# Substitutions in a nanobody against a Flavobacterium DinB-like protein

The surface that this nanobody covers on the DinB-like domain-containing protein from Flavobacterium is made of helices and neighbouring loops. It mixes charged and small polar side chains with aromatic and aliphatic ones.

Target sequence: MKTALQENIVNTFKKLNDSLSSFSESELNTVPFEGSWTAAQVIRHLITGCSGYPEMFAGKTEKTIRKPDEKIKDIEALFYDFDIRMEAPEFLIPSNKEYNKNSLTLALLKIEEELLTVSETHDLTLTYLDFELPGFGKFTFYEWINFALIHITRHLRQLDSISKIVQKQ

Starting nanobody (VHH) sequence: EVQLVESGGGLVQPGGSLRLSCAASGFTLSRYYMSWVRQAPGKGLEWIGRIDNFGDTDYNPSLKSLVTISRDNSKNTLYLQMNSLRAEDTATYYCARERPAGFDMEYWGQGTTVTVSS

A model of the two together, with the target as the first chain:
Amino acid sequence: MKTALQENIVNTFKKLNDSLSSFSESELNTVPFEGSWTAAQVIRHLITGCSGYPEMFAGKTEKTIRKPDEKIKDIEALFYDFDIRMEAPEFLIPSNKEYNKNSLTLALLKIEEELLTVSETHDLTLTYLDFELPGFGKFTFYEWINFALIHITRHLRQLDSISKIVQKQ
Amino acid sequence: EVQLVESGGGLVQPGGSLRLSCAASGFTLSRYYMSWVRQAPGKGLEWIGRIDNFGDTDYNPSLKSLVTISRDNSKNTLYLQMNSLRAEDTATYYCARERPAGFDMEYWGQGTTVTVSS
Repeated sequence: MKTALQENIVNTFKKLNDSLSSFSESELNTVPFEGSWTAAQVIRHLITGCSGYPEMFAGKTEKTIRKPDEKIKDIEALFYDFDIRMEAPEFLIPSNKEYNKNSLTLALLKIEEELLTVSETHDLTLTYLDFELPGFGKFTFYEWINFALIHITRHLRQLDSISKIVQKQ
Repeated sequence: EVQLVESGGGLVQPGGSLRLSCAASGFTLSRYYMSWVRQAPGKGLEWIGRIDNFGDTDYNPSLKSLVTISRDNSKNTLYLQMNSLRAEDTATYYCARERPAGFDMEYWGQGTTVTVSS
């Protein structure tokens, strides 16, 4: 369970860092078409949504009486249906500003380190009690880490689309 | 126990400036994303902005030019600087701790009221 998850964390962040690295500073902050986020804004959105896992994992838990990975397919169904338009809550919408590439890179490194650390140091089969995603019930720590990775994976396709536009592929 | 206490509200004239404070206790403020949210009389909640654990800020685009969020880690205190205040900025102002990886605010202060009036 933990070894495969840790490999998935590393692989997912490698893809995200490779995507970020492939943009010049100017390309990263170029609006690809009217109404779209820039690549920097997409990455900032991911940073905001994937931060704070050490603090989450210090929260209240209980023993899980179901399979600890049971809800992953529902999480995938939510994020991998690209016909569903998902609106971010107001406070997860990135600022309308330019972002520094090195600052985004450092933030992604910190988040990856945090996810790897909590995946190693915690019982991932426990159910986190302090929050549930409406409509999904409560997740285990294993499911919350996979939620972060699945969320990133959805946006990797968005970043690829942006890349093709701003880099004149 | 987690507590957030806002202060610095009051009556201010149009065009004036005001700095609100949010004293945090029971946690290290710089480990969390912290937000300011306001509620005008008879209106819903309006998110103002946040400061993250790196000190980077994000703002509601409609308010970006009017506000600045900062913190003083040695005092465990969050600030909201508001400039060029208008009557429409009359509201109760709340600080809130964002839920990690979250979709909501997990702890709220009781709010401080700002009235912009001649």

Residues are numbered sequentially along each chain, not by an antibody scheme. All structures and outcomes here are computed predictions, and real binding may differ. Each mutant is built on the best design so far and compared with it, and its substitutions are carried forward only where stated.

## 1. p.Asp52Asn

Asp52, in the binder's CDR2, exchanges its carboxylate for a neutral amide. Its contacts are unknown, because the starting design cannot be placed reliably on the target. The mutant ranks worse. Its placement is also uncertain, so no contact explains the difference.

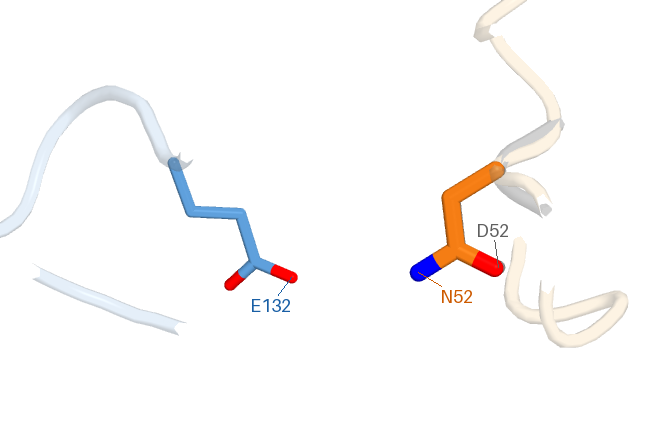
The p.Asp52Asn site, with the old binder laid onto the new pose, shows the old side chain in gray, the new in orange and target Glu132 in blue. The close-ups each come from a single predicted structure, whose polar contacts are dashed; some don't hold up in repeat predictions, and the text doesn't count them.

## 2. p.Asp52Leu

The same aspartate becomes leucine, similar in size but nonpolar. This mutant is predicted to bind more tightly and becomes the best design so far. The nanobody now takes a defined position, with Leu52 against target Arg44. Leucine probably suits the hydrocarbon part of that arginine better than either polar residue does.

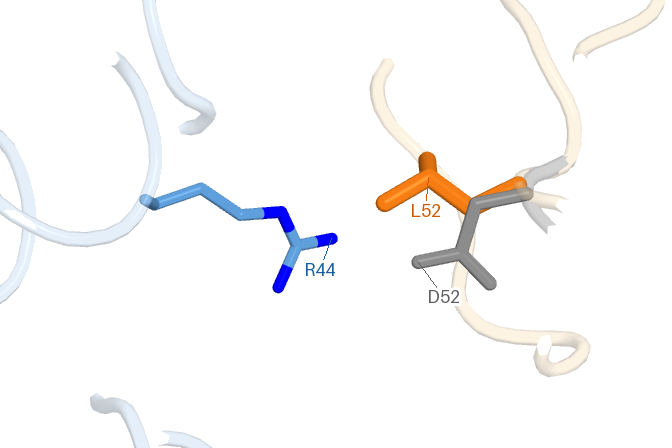
The p.Asp52Leu substitution is shown with target Arg44.

## 3. p.Arg31Asn + p.Ala101Met

Arg31 of CDR1 grazes target Glu55, while Ala101 of CDR3 rests on target Tyr53 and shares a backbone hydrogen bond with target Ser51. Replacing both gives a predicted loss. No dependable pose remains. Methionine may be too long where the backbones meet, although the effects of the two substitutions cannot be separated.

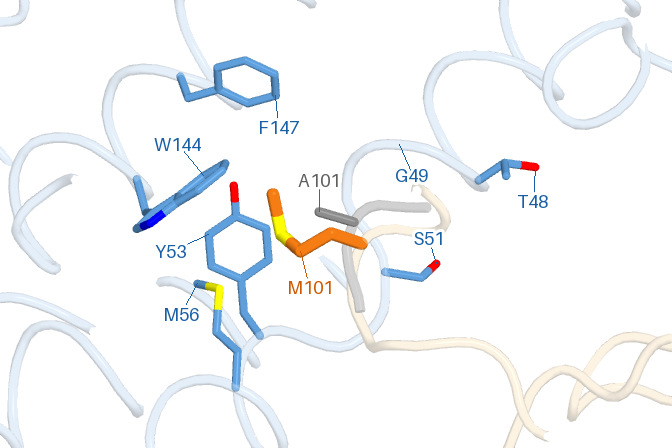
The p.Ala101Met site appears with target residues including Ser51, Tyr53 and Trp144.

## 4. p.Phe103Leu + p.Met105Leu

Two CDR3 residues become leucine: Phe103, which lies against target Phe131, Leu133, Trp144 and Phe147, and Met105, which touches target Phe91. The mutant comes out behind in the prediction. Leu103 keeps only Phe131 and Trp144, and Leu105 finds no consistent partner. Reduced nonpolar contact at either site could be responsible.

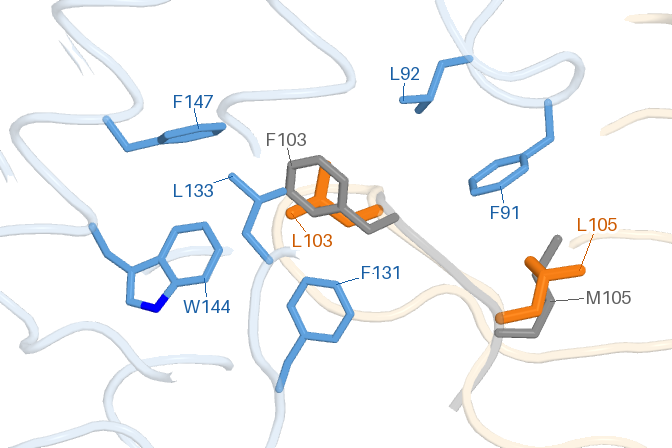
The pair p.Phe103Leu + p.Met105Leu is drawn with target residues including Phe91, Phe131 and Trp144.

## 5. p.Asp56Glu + p.Arg99Lys

Asp56 of CDR2 forms salt bridges with target Arg44 and Lys97. Arg99 of CDR3 hydrogen-bonds to the backbone of target Asp130 and leans on target Phe131. Both substitutions preserve charge. The predicted loss is large, and the binder's position becomes uncertain. Side-chain geometry evidently matters beyond charge at one or both sites.

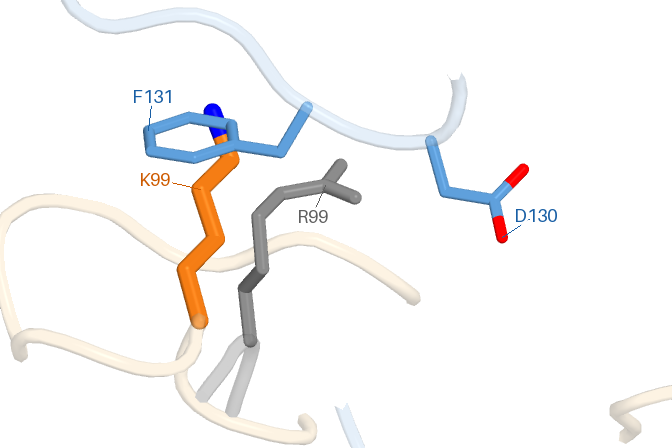
Target Asp130 and Phe131 accompany p.Arg99Lys.

## 6. p.Arg50Phe

Arg50 of CDR2 lies against target Phe91 and donates a hydrogen bond to its backbone. With phenylalanine here, the design ranks far worse and has no reliable pose. The ring cannot supply that hydrogen bond, which probably helps to position the loop.

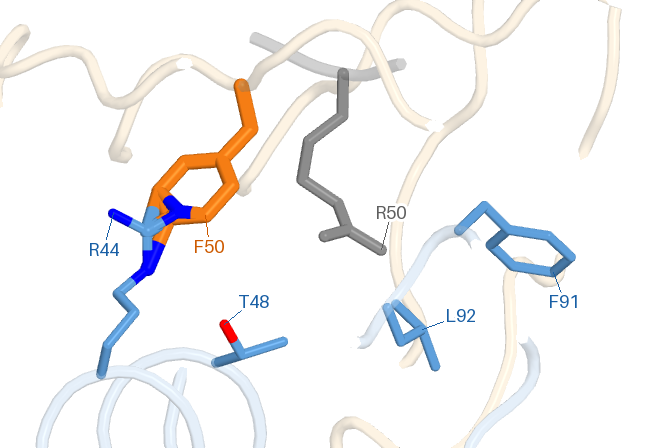
The p.Arg50Phe site is shown with target Arg44, Thr48, Phe91 and Leu92.

## 7. p.Asp56Glu

Binder Asp56, the partner of target Arg44 and Lys97, is lengthened by a methylene group, this time with no other change. The mutant is predicted to bind much more weakly, and its contacts cannot be assigned. The salt bridges seem to need aspartate's shorter reach. This substitution could account for mutant 5 by itself, leaving the effect of binder Lys99 unknown.

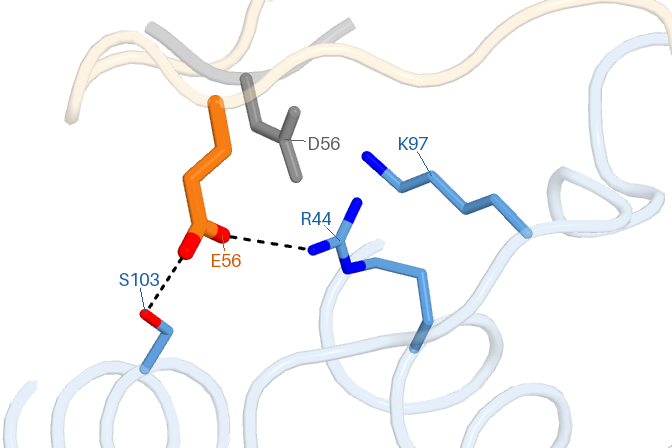
The p.Asp56Glu site appears with target Arg44, Lys97 and Ser103.

## 8. p.Phe54Trp

Phe54 of CDR2, in marginal contact with target Ile47, gives way to a larger ring system. The ranking is essentially unchanged, and phenylalanine stays. Trp54 lies against target Ile47 and Ala107, but the added contact brings no evident advantage.

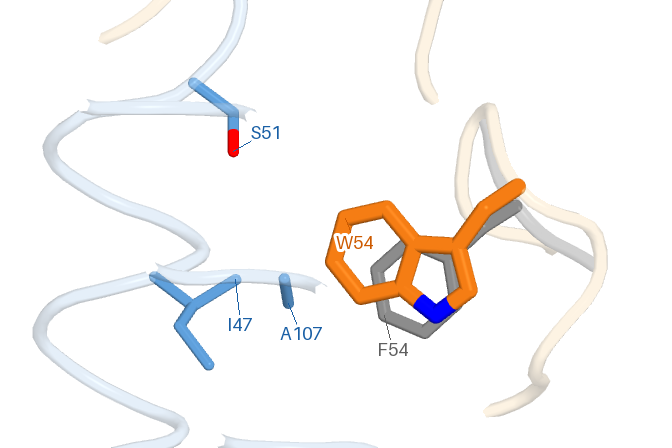
Target Ile47, Ser51 and Ala107 are drawn with p.Phe54Trp.

## 9. p.Gly102Glu + p.Asp104Leu

In CDR3, Gly102 brushes target Phe91 and Leu92, and Asp104 touches target Phe131. The double mutant falls far behind in the prediction, with no trustworthy placement. A charged side chain may not fit where glycine approaches nonpolar residues, though the leucine could also contribute.

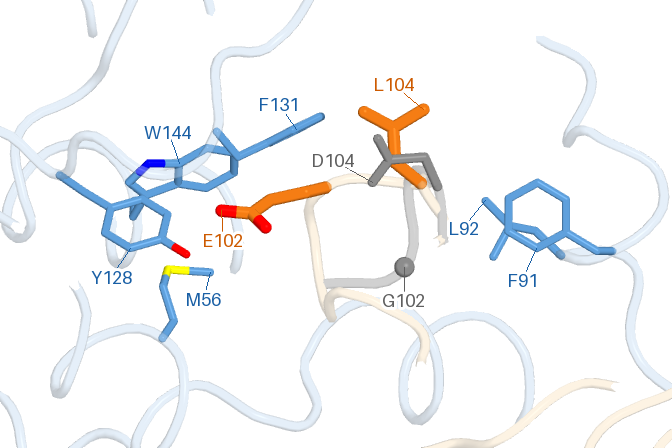
The p.Gly102Glu + p.Asp104Leu mutant is laid onto the earlier design's pose, with target residues including Phe91, Leu92 and Phe131.

## 10. p.Gly102Asp

Binder Gly102, close to target Phe91 and Leu92, now changes alone, to the shorter acid. The result is a large predicted loss, and the complex is again poorly defined. Together with mutant 9, this suggests little tolerance for bulk or negative charge, or a loop shape that requires glycine.

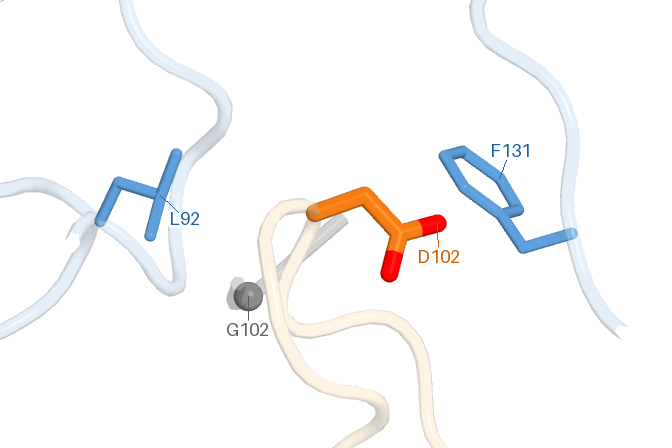
The p.Gly102Asp site is shown with target Leu92 and Phe131.

## 11. p.Arg31Tyr

Tyrosine replaces Arg31 of CDR1, which only skims target Glu55. The mutant ranks far worse and cannot be placed with confidence. So light a contact does not explain so large an effect, although attraction between opposite charges can act without close packing.

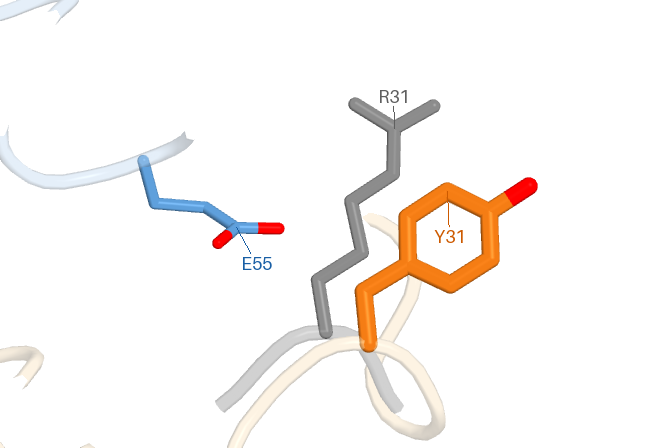
Target Glu55 is drawn with p.Arg31Tyr.

## 12. p.Asp58Gly

Asp58 of CDR2 makes a salt bridge with target Arg44 and a hydrogen bond with target Ser95. Without its side chain, the nanobody is predicted to bind far more weakly. No clear pose survives, probably because glycine supplies neither interaction and may also loosen the backbone.

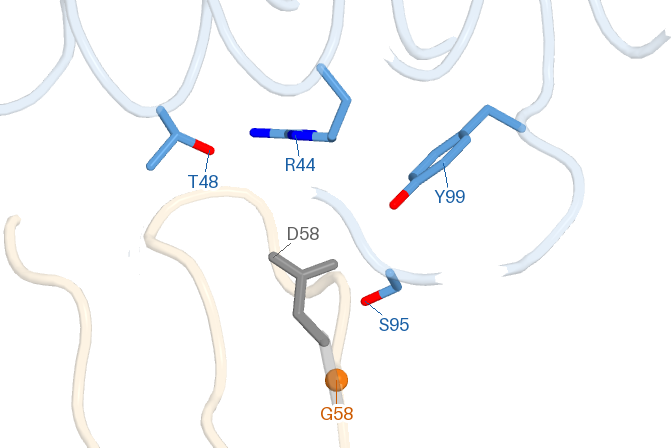
The p.Asp58Gly site appears with target Arg44, Thr48, Ser95 and Tyr99.

## 13. p.Asp56Ala + p.Arg99Tyr

Two binder residues become neutral: Asp56, paired with target Arg44 and Lys97, and Arg99, which meets target Asp130 and Phe131. The mutant comes out far behind in the prediction, and its interface is uncertain. Alanine cannot form salt bridges, and tyrosine is unlikely to reproduce arginine's hydrogen bond to the target backbone. Either could explain the result.

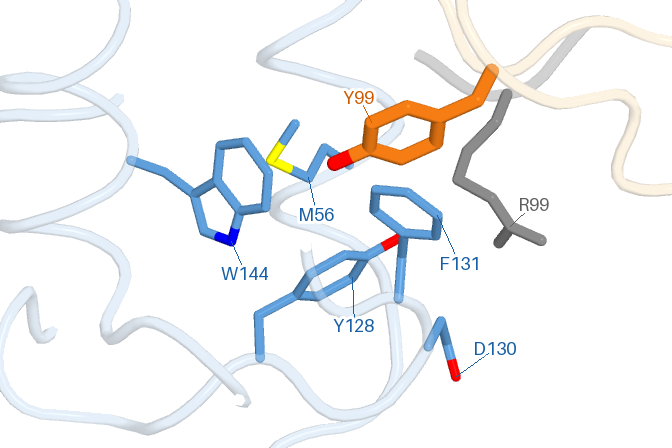
The mutant bearing p.Arg99Tyr is laid onto the earlier design's pose, with target residues including Asp130 and Phe131.

## 14. p.Tyr33Phe

Tyr33 of CDR1 sits against target Thr48 and Ser51 and hydrogen-bonds to the serine. Removing its hydroxyl gives a predicted gain, and this mutant becomes the best design so far. Phe33 retains the packing without the hydrogen bond, and binder framework residue Trp47 now reaches target Glu90. The bond may not have repaid the cost of stripping water from the hydroxyl, or the smaller side chain may let the binder settle differently.

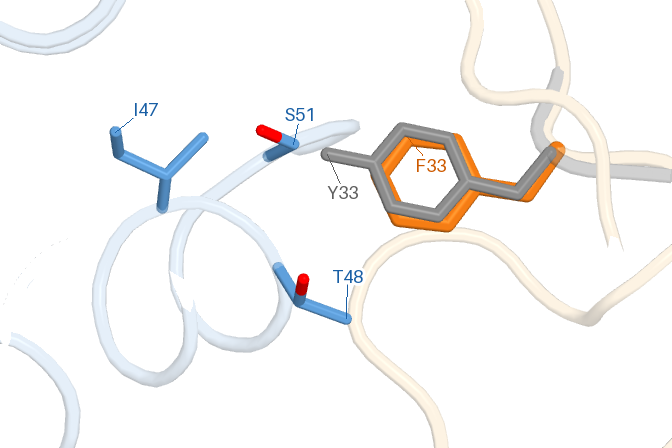
The p.Tyr33Phe site is shown with target Ile47, Thr48 and Ser51.

## 15. p.Arg31His + p.Leu52Trp

In the best design so far, binder Arg31 forms a salt bridge with target Glu55, and binder Leu52 rests on target Arg44. Changing both ranks far worse. His31 hardly reaches Glu55. Trp52 contacts target Arg44 and Ile47, while binder Phe54 shifts from Ile47 to target Lys110. The missing salt bridge, crowding by tryptophan, or both may be to blame.

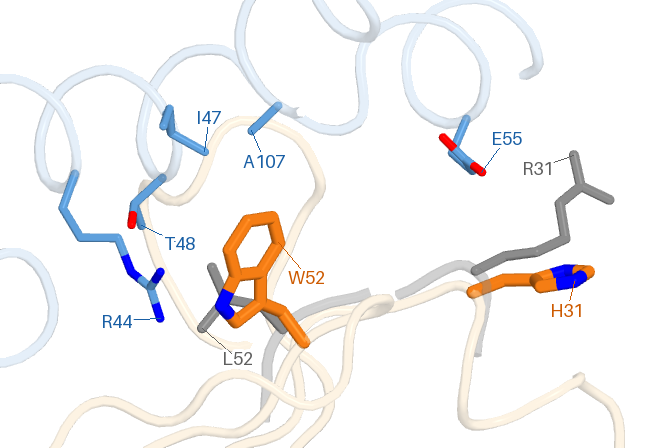
The pair p.Arg31His + p.Leu52Trp appears with target residues including Arg44, Ile47 and Glu55.

## 16. p.Phe103Leu + p.Asp104Gly

In CDR3, Phe103 now touches target Phe131, Leu133 and Phe147, and Asp104 also lies against Phe131. The mutant comes out ahead in the prediction, and both substitutions are carried forward. Leu103 meets target Phe131 and Trp144, Gly104 grazes target Phe91, and binder Gly102 gains a backbone-to-backbone hydrogen bond with target Thr48.

The new glycine may let the loop settle while removing a charge from an aromatic surface. Leu103 also occurs in mutant 4, a predicted loss, so its context appears to matter, but neither substitution is tested alone.

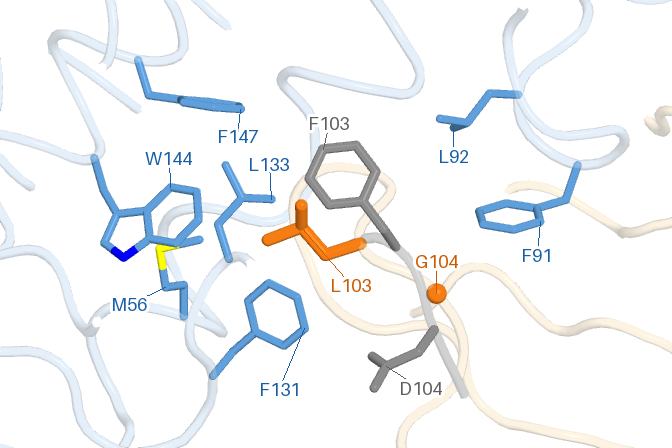
The pair p.Phe103Leu + p.Asp104Gly is drawn with target residues including Phe91, Phe131, Trp144 and Phe147.

## 17. p.Leu52Asp

Binder Leu52, lying against target Arg44, reverts to the starting aspartate. The mutant is predicted to bind more weakly. Asp52 forms a salt bridge with Arg44, but binder Asp56 loses its bridges to both Arg44 and Lys97. New contacts from binder Phe54 to target Lys110 and from binder Met105 to target Phe91 do not compensate. The added acid appears to compete for an arginine that already has partners.

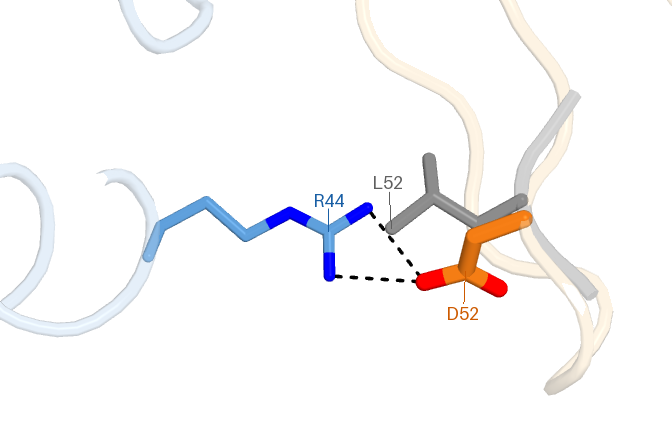
Target Arg44 is shown with p.Leu52Asp.

## 18. p.Tyr32Asp

Tyr32 of CDR1, which rests against target Glu55, becomes aspartate. A large predicted loss follows. Asp32 brings its negative charge close to Glu55, and repulsion together with the loss of ring packing probably outweighs a new contact between binder Met105 and target Phe91.

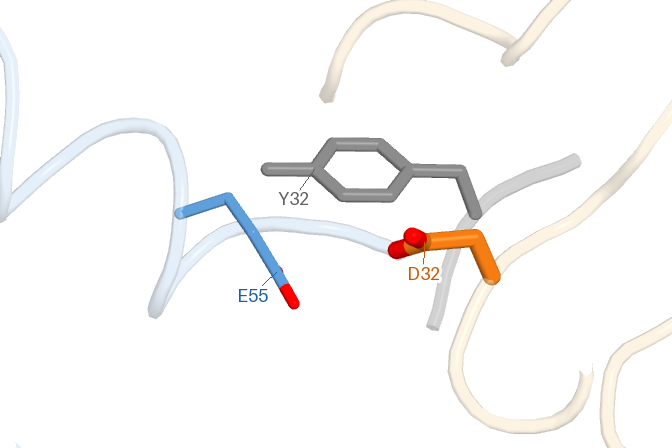
The p.Tyr32Asp site appears with target Glu55.

## The final design and what the target favors

The best design overall is mutant 16, which differs from the start by p.Tyr33Phe + p.Asp52Leu + p.Phe103Leu + p.Asp104Gly. It ranks far better than the start, and its interface is predicted with moderate confidence.

Final sequence: EVQLVESGGGLVQPGGSLRLSCAASGFTLSRYFMSWVRQAPGKGLEWIGRILNFGDTDYNPSLKSLVTISRDNSKNTLYLQMNSLRAEDTATYYCARERPAGLGMEYWGQGTTVTVSS

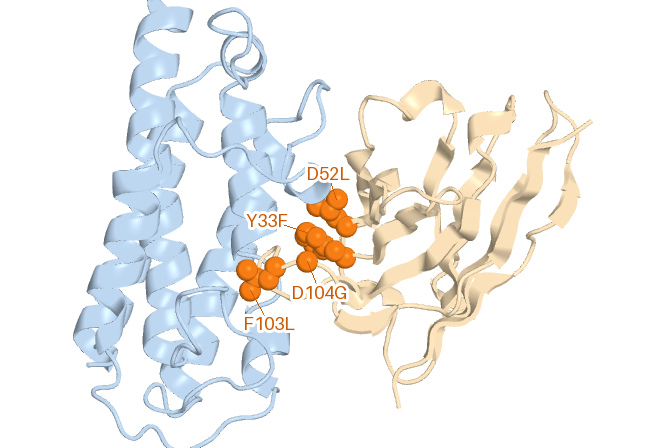
The whole final complex shows the target in pale blue, the binder in pale orange and the side chains that differ from the start as orange spheres.

Around target Arg44, the predictions favor aspartates at binder positions 56 and 58, which also engage target Lys97 and Ser95 respectively, and a medium-sized nonpolar leucine at 52. Binder Arg50 supplies a hydrogen bond to the backbone of target Phe91, while position 54 accepts either phenylalanine or tryptophan.

In CDR1, they favor positively charged Arg31 and aromatic Tyr32 beside target Glu55, and a ring without a hydroxyl at 33, over target Thr48 and Ser51.

In CDR3, the favored loop has small residues at 101 and 102, whose backbones bond to those of target Ser51 and Thr48. It keeps Arg99 against target Asp130 and Phe131, and combines Leu103, on target Phe131 and Trp144, with Gly104. Except at 102, these preferences rest on paired substitutions and are less certain.

The predictions disfavor acids at binder positions 32, 52 and 102, a longer acid at 56, loss of the side chain at 58, and aromatic replacements for Arg31 or Arg50. A new salt bridge or a larger contact is best judged together with the interactions it displaces.